Editing a minibinder against a Bacteroidales nitroreductase

The target is a nitroreductase from Bacteroidales, with this sequence: MTLIELLKRNRSYRRFDRSVRPSQEIMASWIEGLRYTASARNMQPLKYLLVTDDALCHTLSQSVVWAGYLVEWAGPCENERPTAFVVQLLDTRLASNARFDEGLHLEALGLMAVESGFGACIFLSFDPKRIATMLDLPEHLMPISLVAIGKPIEQVEVRDVDAEANIRYYRDEEGRHYVPKRKREELIYRTIQ

The starting minibinder has this sequence: SDEYLAELYTQLFATRREASAIVEQKKAVVNGPDGDSPAGRREAARLQRKIEKLKARALKLQDLIAEVYPARGDPYAGHDVEN

Predicted structure:
Amino acid sequence: MTLIELLKRNRSYRRFDRSVRPSQEIMASWIEGLRYTASARNMQPLKYLLVTDDALCHTLSQSVVWAGYLVEWAGPCENERPTAFVVQLLDTRLASNARFDEGLHLEALGLMAVESGFGACIFLSFDPKRIATMLDLPEHLMPISLVAIGKPIEQVEVRDVDAEANIRYYRDEEGRHYVPKRKREELIYRTIQ
Amino acid sequence: SDEYLAELYTQLFATRREASAIVEQKKAVVNGPDGDSPAGRREAARLQRKIEKLKARALKLQDLIAEVYPARGDPYAGHDVEN
Repeated sequence: MTLIELLKRNRSYRRFDRSVRPSQEIMASWIEGLRYTASARNMQPLKYLLVTDDALCHTLSQSVVWAGYLVEWAGPCENERPTAFVVQLLDTRLASNARFDEGLHLEALGLMAVESGFGACIFLSFDPKRIATMLDLPEHLMPISLVAIGKPIEQVEVRDVDAEANIRYYRDEEGRHYVPKRKREELIYRTIQ
Repeated sequence: SDEYLAELYTQLFATRREASAIVEQKKAVVNGPDGDSPAGRREAARLQRKIEKLKARALKLQDLIAEVYPARGDPYAGHDVEN
């Protein structure tokens, strides 16, 4: 599978086969892969908590906002919820922020999950004190992202749109998820030869 | 504050759950035995107005969370990430 094919398959997935869980070993292999991503000043300030406990996955799934533009959808039902979570933590003893590293790690994590037959959804917003208490985090490890993981059971389709079009994602009556994406011709401002 | 942010999330989750439940109620009315009757159409319309009210409330709560959450410098508060 080419890297571009992995990128195309790396959609935000929000409904999962509840019976399929990534092993702790495969999730640890993804963290091994993250060691080879770029890091600002080579500081490497991010740490990870891997969650496969079913009760914690249930509670975490209830602690995030699923699909903010789908305001009348409360997230996946019990049979479709994620079967693992990855919690991205900032080690505040090492840095006060990791804004550059955060996105690089999250994209790489999604790609490795897809390559392994899973899919992911990234949450950048949640009640950080509730998450820290729930996971018994020490003060120096600040939760900055949550990543839901599981085997996807939904279709997600990219739709090319022009610059003036609405870019909000939506679902059809069958539950298919559509993601408007700007065209390559728009993203390339100019080529200088 | 921490307490205010926690309250906003609590209200948002409750509001979205209620809206989702009303959507399912509307589907049951529309697909039910009296869905095409005048009474069924009136009930579907009533449920739709309730859905719209709850959606407006949820959107407002998401905006309030975004205002409180600026300490991360993240304009995406109240949303997950779309790939």

All structures and binding outcomes here are computed predictions, with no laboratory measurement behind them.

The first design changes A to K at position 19, R to Y at 72 and A to S at 77. On the target, A19 rests against E72, R72 hydrogen bonds to the backbone of L124 and I144, and A77 grazes S125. Predicted affinity falls sharply, so the starting design remains the current lead. No reliable binding pose emerges. Losing the arginine's hydrogen bonds is a plausible cause, but the edits cannot be separated.

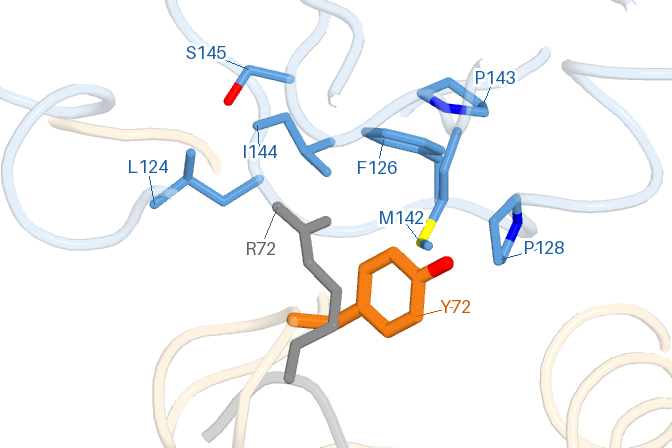
R to Y at position 72 near target L124, F126 and I144, with the old side chain gray, the new one orange and target residues blue. Each close-up shows one of several predicted models, with close polar atoms joined by dashes; the discussion ignores those that don't recur across predictions.

The next design changes N to Q at position 83, the binder's C terminus, which lies against target N10, R11 and S12. The edit is predicted to be tolerated, with no gain, and is not kept. The longer amide trades a hydrogen bond to the target's N10 backbone for one to E107, while its own backbone still bonds to R11 and S12.

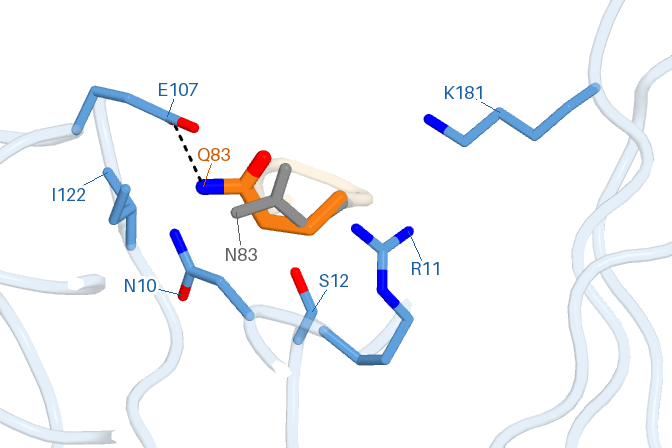
N to Q at position 83, among target N10, R11, S12 and E107.

At the same site, N to S at position 83 shortens the side chain facing those target residues. The design ranks level with the current lead, which stays. Serine hydrogen bonds to target N10 and S12, and its backbone holds R11, S12 and K181. The backbone bonds to R11 and S12 persist with asparagine, glutamine and serine alike, which may explain the indifference.

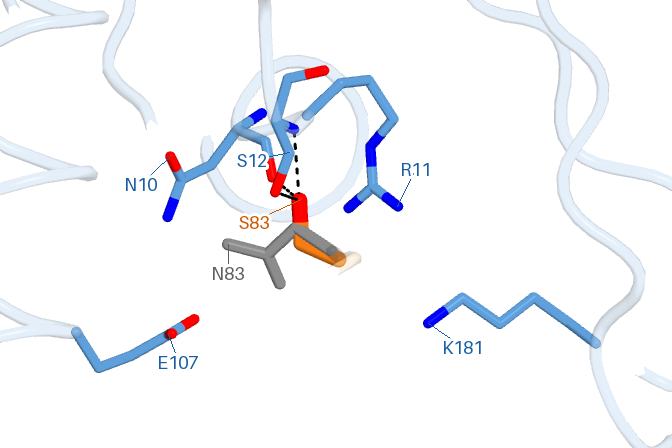
N to S at position 83, with target N10, R11, S12 and K181.

In the first helix, L to A at position 12 trims a side chain that touches target V65. Predicted affinity is essentially unchanged, and the leucine stays. Alanine makes no lasting contact, suggesting that this small hydrophobic contact is dispensable.

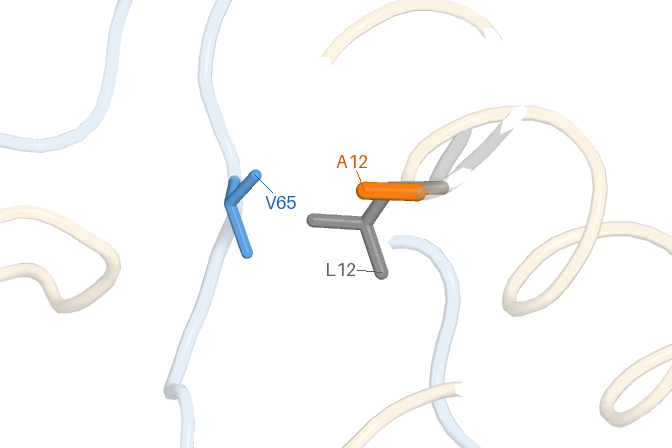
L to A at position 12, beside target V65.

Another design combines D to Y at position 2, Y to I at 69 and R to K at 72. D2 forms a salt bridge with target K129, Y69 lies against target S125 and P128 and bonds to the F126 backbone, and R72 bonds to the target backbone at L124 and I144. The combination is computed to be unfavorable and is dropped. Again there is no trustworthy pose. Both designs that lose their pose replace R72, which points toward that residue without isolating it.

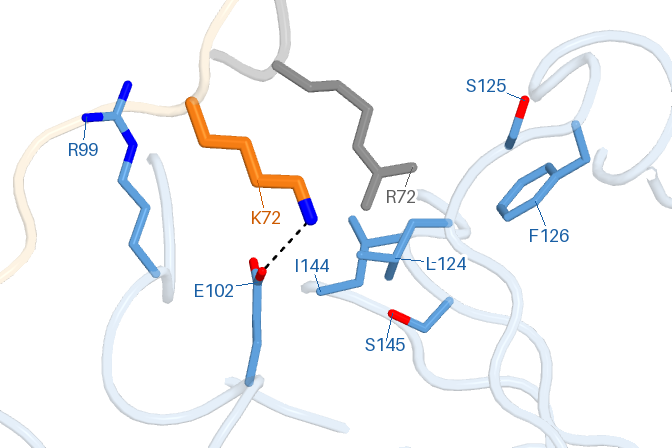
R to K at position 72, near target L124, F126 and I144.

F to R at position 13 replaces a ring that covers target S63, V64 and V65. The design ranks about the same and is not adopted. Arginine keeps only the S63 contact and sits near the like charge of target R130. Binder R16 gains a bond to the target's G68 backbone while other bonds disappear, so the contacts do not readily explain the tolerance.

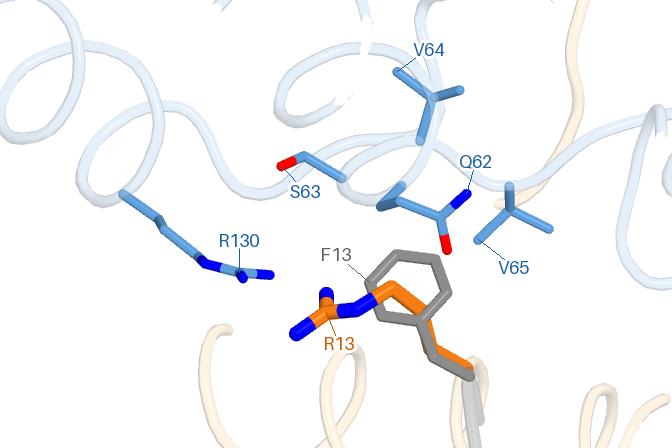
F to R at position 13, with target S63, V64, V65 and R130.

In the binder's C-terminal loop, H to R at position 79 replaces a residue lying against target G68 and Y69. Predicted affinity rises sharply, and this design becomes the current lead. The arginine itself only brushes target L124 and S125, but the loop around it rearranges. Binder G78 pairs backbone to backbone with target L124, and the backbone of binder G73 bonds to target R99. Binder D80 gives up its contacts with target R14, W66 and A67 and bonds to the G68 backbone. The benefit probably comes from this new seating of the loop.

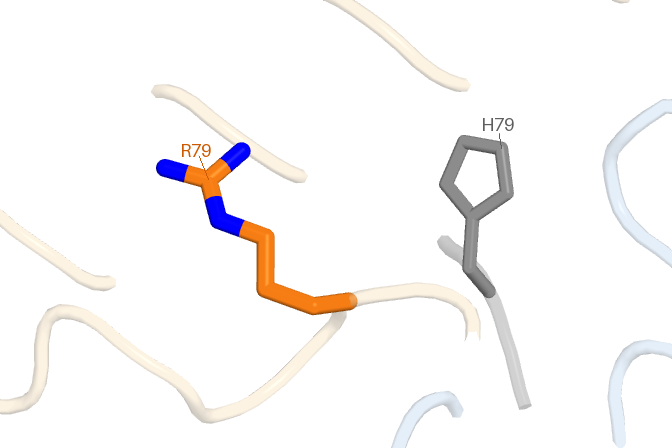
H to R at position 79, with the old binder laid onto the new pose and no target residue near enough to be drawn.

On that background come L to E at position 59 and A to M at 77. L59 touches target V71, and A77 just reaches target L124. The pair is predicted to be advantageous, and both edits enter the current lead. Glutamate keeps the V71 contact, while methionine settles against target L124 and I144. A long, flexible, nonpolar side chain suits that hydrophobic surface and may supply the gain, though neither edit is tested alone.

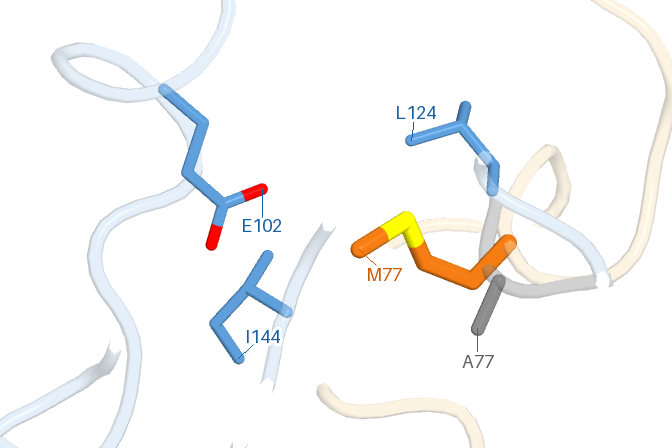
A to M at position 77, with target E102, L124 and I144.

The next design pairs A to T at position 19 with K to P at 55. Both original residues touch target E72, and K55 also meets target V71. It ranks worse and is set aside. Both replacements still reach E72, but position 55 and binder R16 lose V71. Proline lacks a backbone NH and may distort the second helix, although the threonine could also contribute.

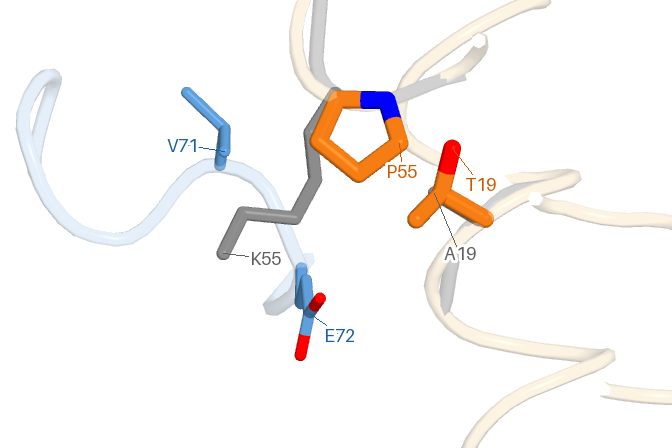
K to P at position 55 and A to T at 19, by target V71 and E72.

F to Y at position 13, R to M at 17 and K to R at 55 are tried together. On the target, F13 covers S63 through V65, R17 skims A74, and K55 touches V71 and E72. Predicted affinity falls, leaving the current lead in place. Tyrosine only grazes target Q62 and V64, methionine still skims A74, and arginine forms a salt bridge with E72. Binder E59 loses target V71. Since position 13 earlier sheds contacts at no apparent cost, the tyrosine cannot simply be blamed, and the cause stays unclear.

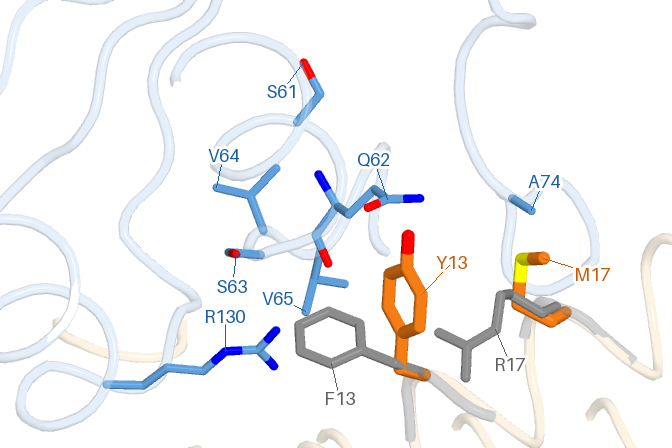
F to Y at position 13 and R to M at 17, near target Q62, S63, V64, V65 and A74.

The following design changes Y to F at position 69, P to A at 70 and Y to T at 76. Y69 bonds to the target's F126 backbone and rests on P128, while P70 and Y76 lightly touch target P128 and L124, respectively. The set is computed to be favorable and is carried forward as the current lead. Phenylalanine keeps P128 but loses the hydrogen bond, alanine has no stable contact, and threonine remains marginal. These contacts do not explain the gain. Removing proline from the end of the helix might ease the binder's geometry.

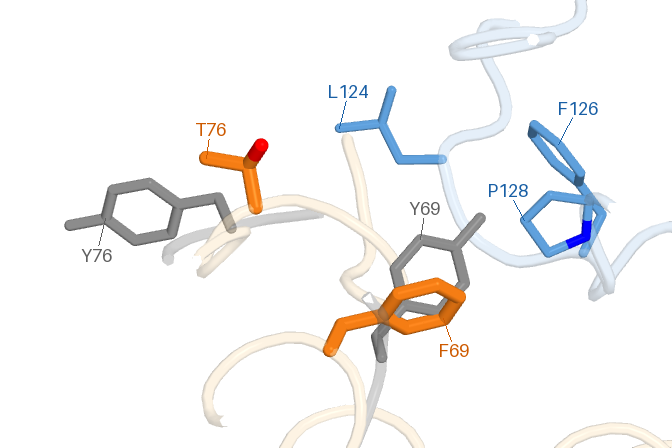
Y to F at position 69 and Y to T at 76, with target L124, F126 and P128.

Next come Y to R at position 9, R to K at 16 and F to L at 69. Y9 spans target V65 and S125 through D127, hydrogen bonding to S125 and the F126 backbone. R16 bonds to the target backbone at W66, A67, L70 and W73, and F69 rests on target P128. The edits are predicted to be severely damaging and are discarded. Lysine preserves the backbone bonds, but R9 retains only F126 and leucine leaves P128. Losing the aromatic rings is therefore a likelier cause than the lysine, though this is unproven.

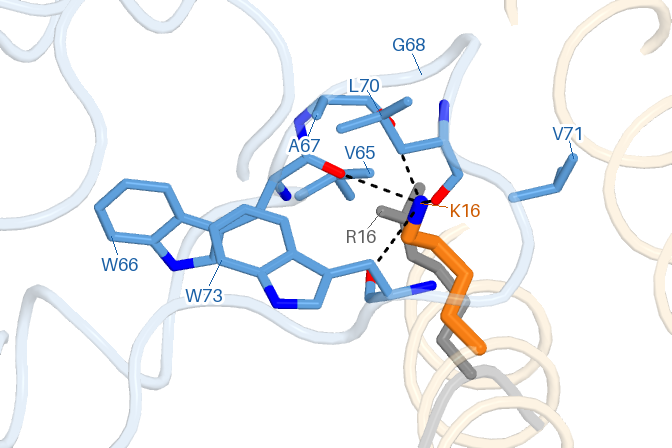
R to K at position 16, within reach of target V65, W66, A67, L70 and W73.

Another design joins L to A at position 5 with Y to Q at 9. L5 only brushes target D127 and P128, whereas Y9 bridges target V65 and the S125 to D127 loop. This ranks far worse than the current lead. Alanine loses touch with the target, and glutamine bonds to the backbone of F126 and D127 but abandons V65 and S125. Hydrogen bonding alone seems a poor substitute for the broad tyrosine ring, although trimming L5 may share the cost.

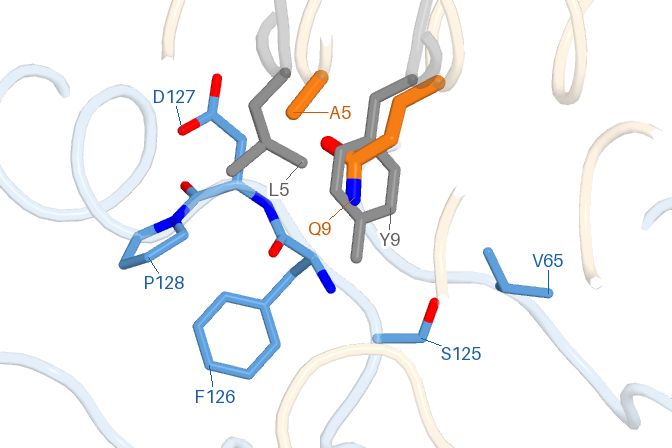
Y to Q at position 9 and L to A at 5, with target V65, S125, F126, D127 and P128.

K to F at position 55 alters only the residue lying over target V71 and E72. The edit is computed to be unfavorable, so lysine stays. The ring touches both residues, but binder A19 loses target E72 and binder E59 shifts from target V71 to a salt bridge with R168. A rigid, uncharged ring may displace its neighbors and suit the acidic E72 less well.

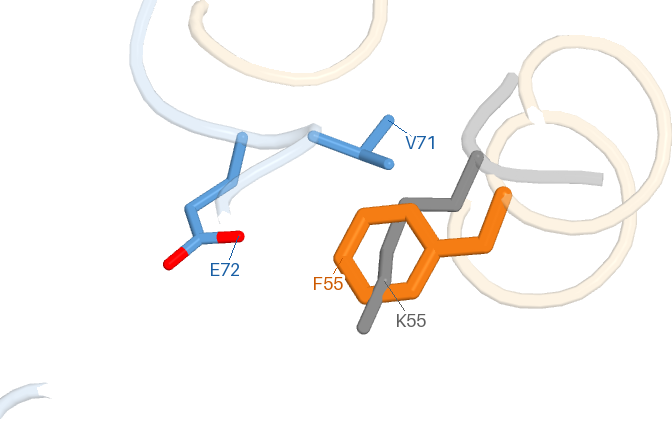
K to F at position 55, over target V71 and E72.

A further design has Y to E at position 9, E to R at 59 and E to N at 82. Y9 holds target V65 and S125 through D127, and E59 touches target V71. E82 forms a salt bridge with target R14, bonds to H177 and lies against Y169 and V179. Predicted affinity falls, and none of the edits is kept. E9 pairs with target R130, but loses V65 and S125 and approaches the like charge of D127. R59 keeps V71, while N82 reduces the R14 salt bridge to a hydrogen bond and loses H177 and V179. Either position 9 or 82 could plausibly account for the decline.

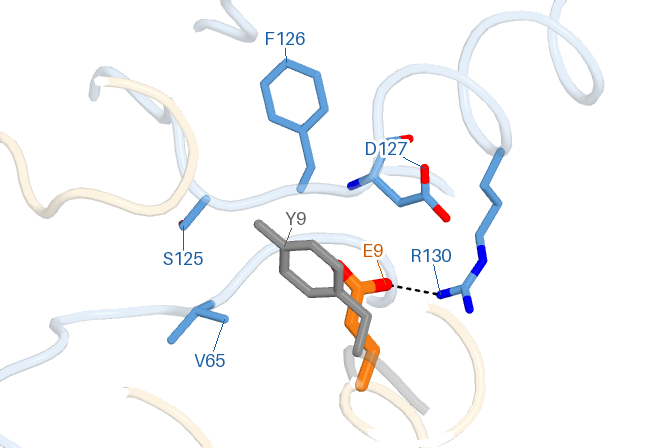
Y to E at position 9, among target V65, S125, F126, D127 and R130.

R to W at position 16 replaces the side chain that bonds to the target backbone at W66, A67, L70 and W73. The design ranks worse, and arginine is retained. Tryptophan lies against target V65, G68 and V71 and bonds to the V71 backbone, but the original hydrogen bonds vanish. This loop appears to prefer a charged donor among its backbone carbonyls to added nonpolar bulk.

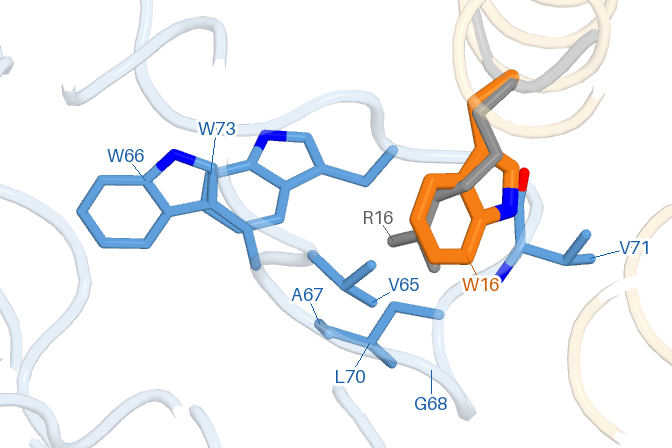
R to W at position 16, against the target loop from V65 to W73.

The best design overall carries L to E at position 59, Y to F at 69, P to A at 70, Y to T at 76, A to M at 77 and H to R at 79. It ranks far better than the start in predicted binding, and its interface is modelled with confidence.

Its sequence is: SDEYLAELYTQLFATRREASAIVEQKKAVVNGPDGDSPAGRREAARLQRKIEKLKARAEKLQDLIAEVFAARGDPTMGRDVEN

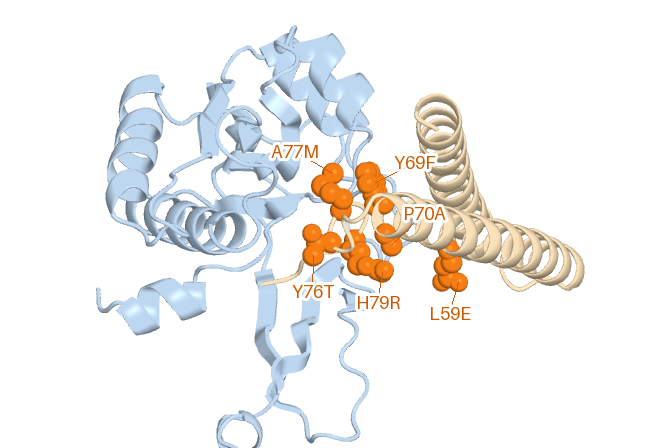
The whole final complex, with the target pale blue, the binder pale orange and side chains that differ from the start as orange spheres.

Against this target, the predictions favor two anchors on the binder's first helix. One is tyrosine at position 9, bridging target V65 and the S125 to D127 loop. Every design replacing it ranks worse, though always with other edits. The other is arginine at 16, donating hydrogen bonds to the target backbone between W66 and W73. On the second helix, they favor lysine at 55 beside target V71 and E72 and, less certainly, an aromatic ring at 69 on target P128 and arginine at 72.

In the binder's tail, the clearest predicted gain comes from arginine at 79, which appears to reseat the loop along target L124. The favored designs also have methionine at 77 against target I144 and retain glutamate at 82 paired with target R14. Positions 12, 13 and 83 tolerate the single edits tried. The predictions argue against bulky aromatics at 16 or 55 and, more tentatively, against proline at 55, nonaromatic residues at 9 and a neutral residue at 82.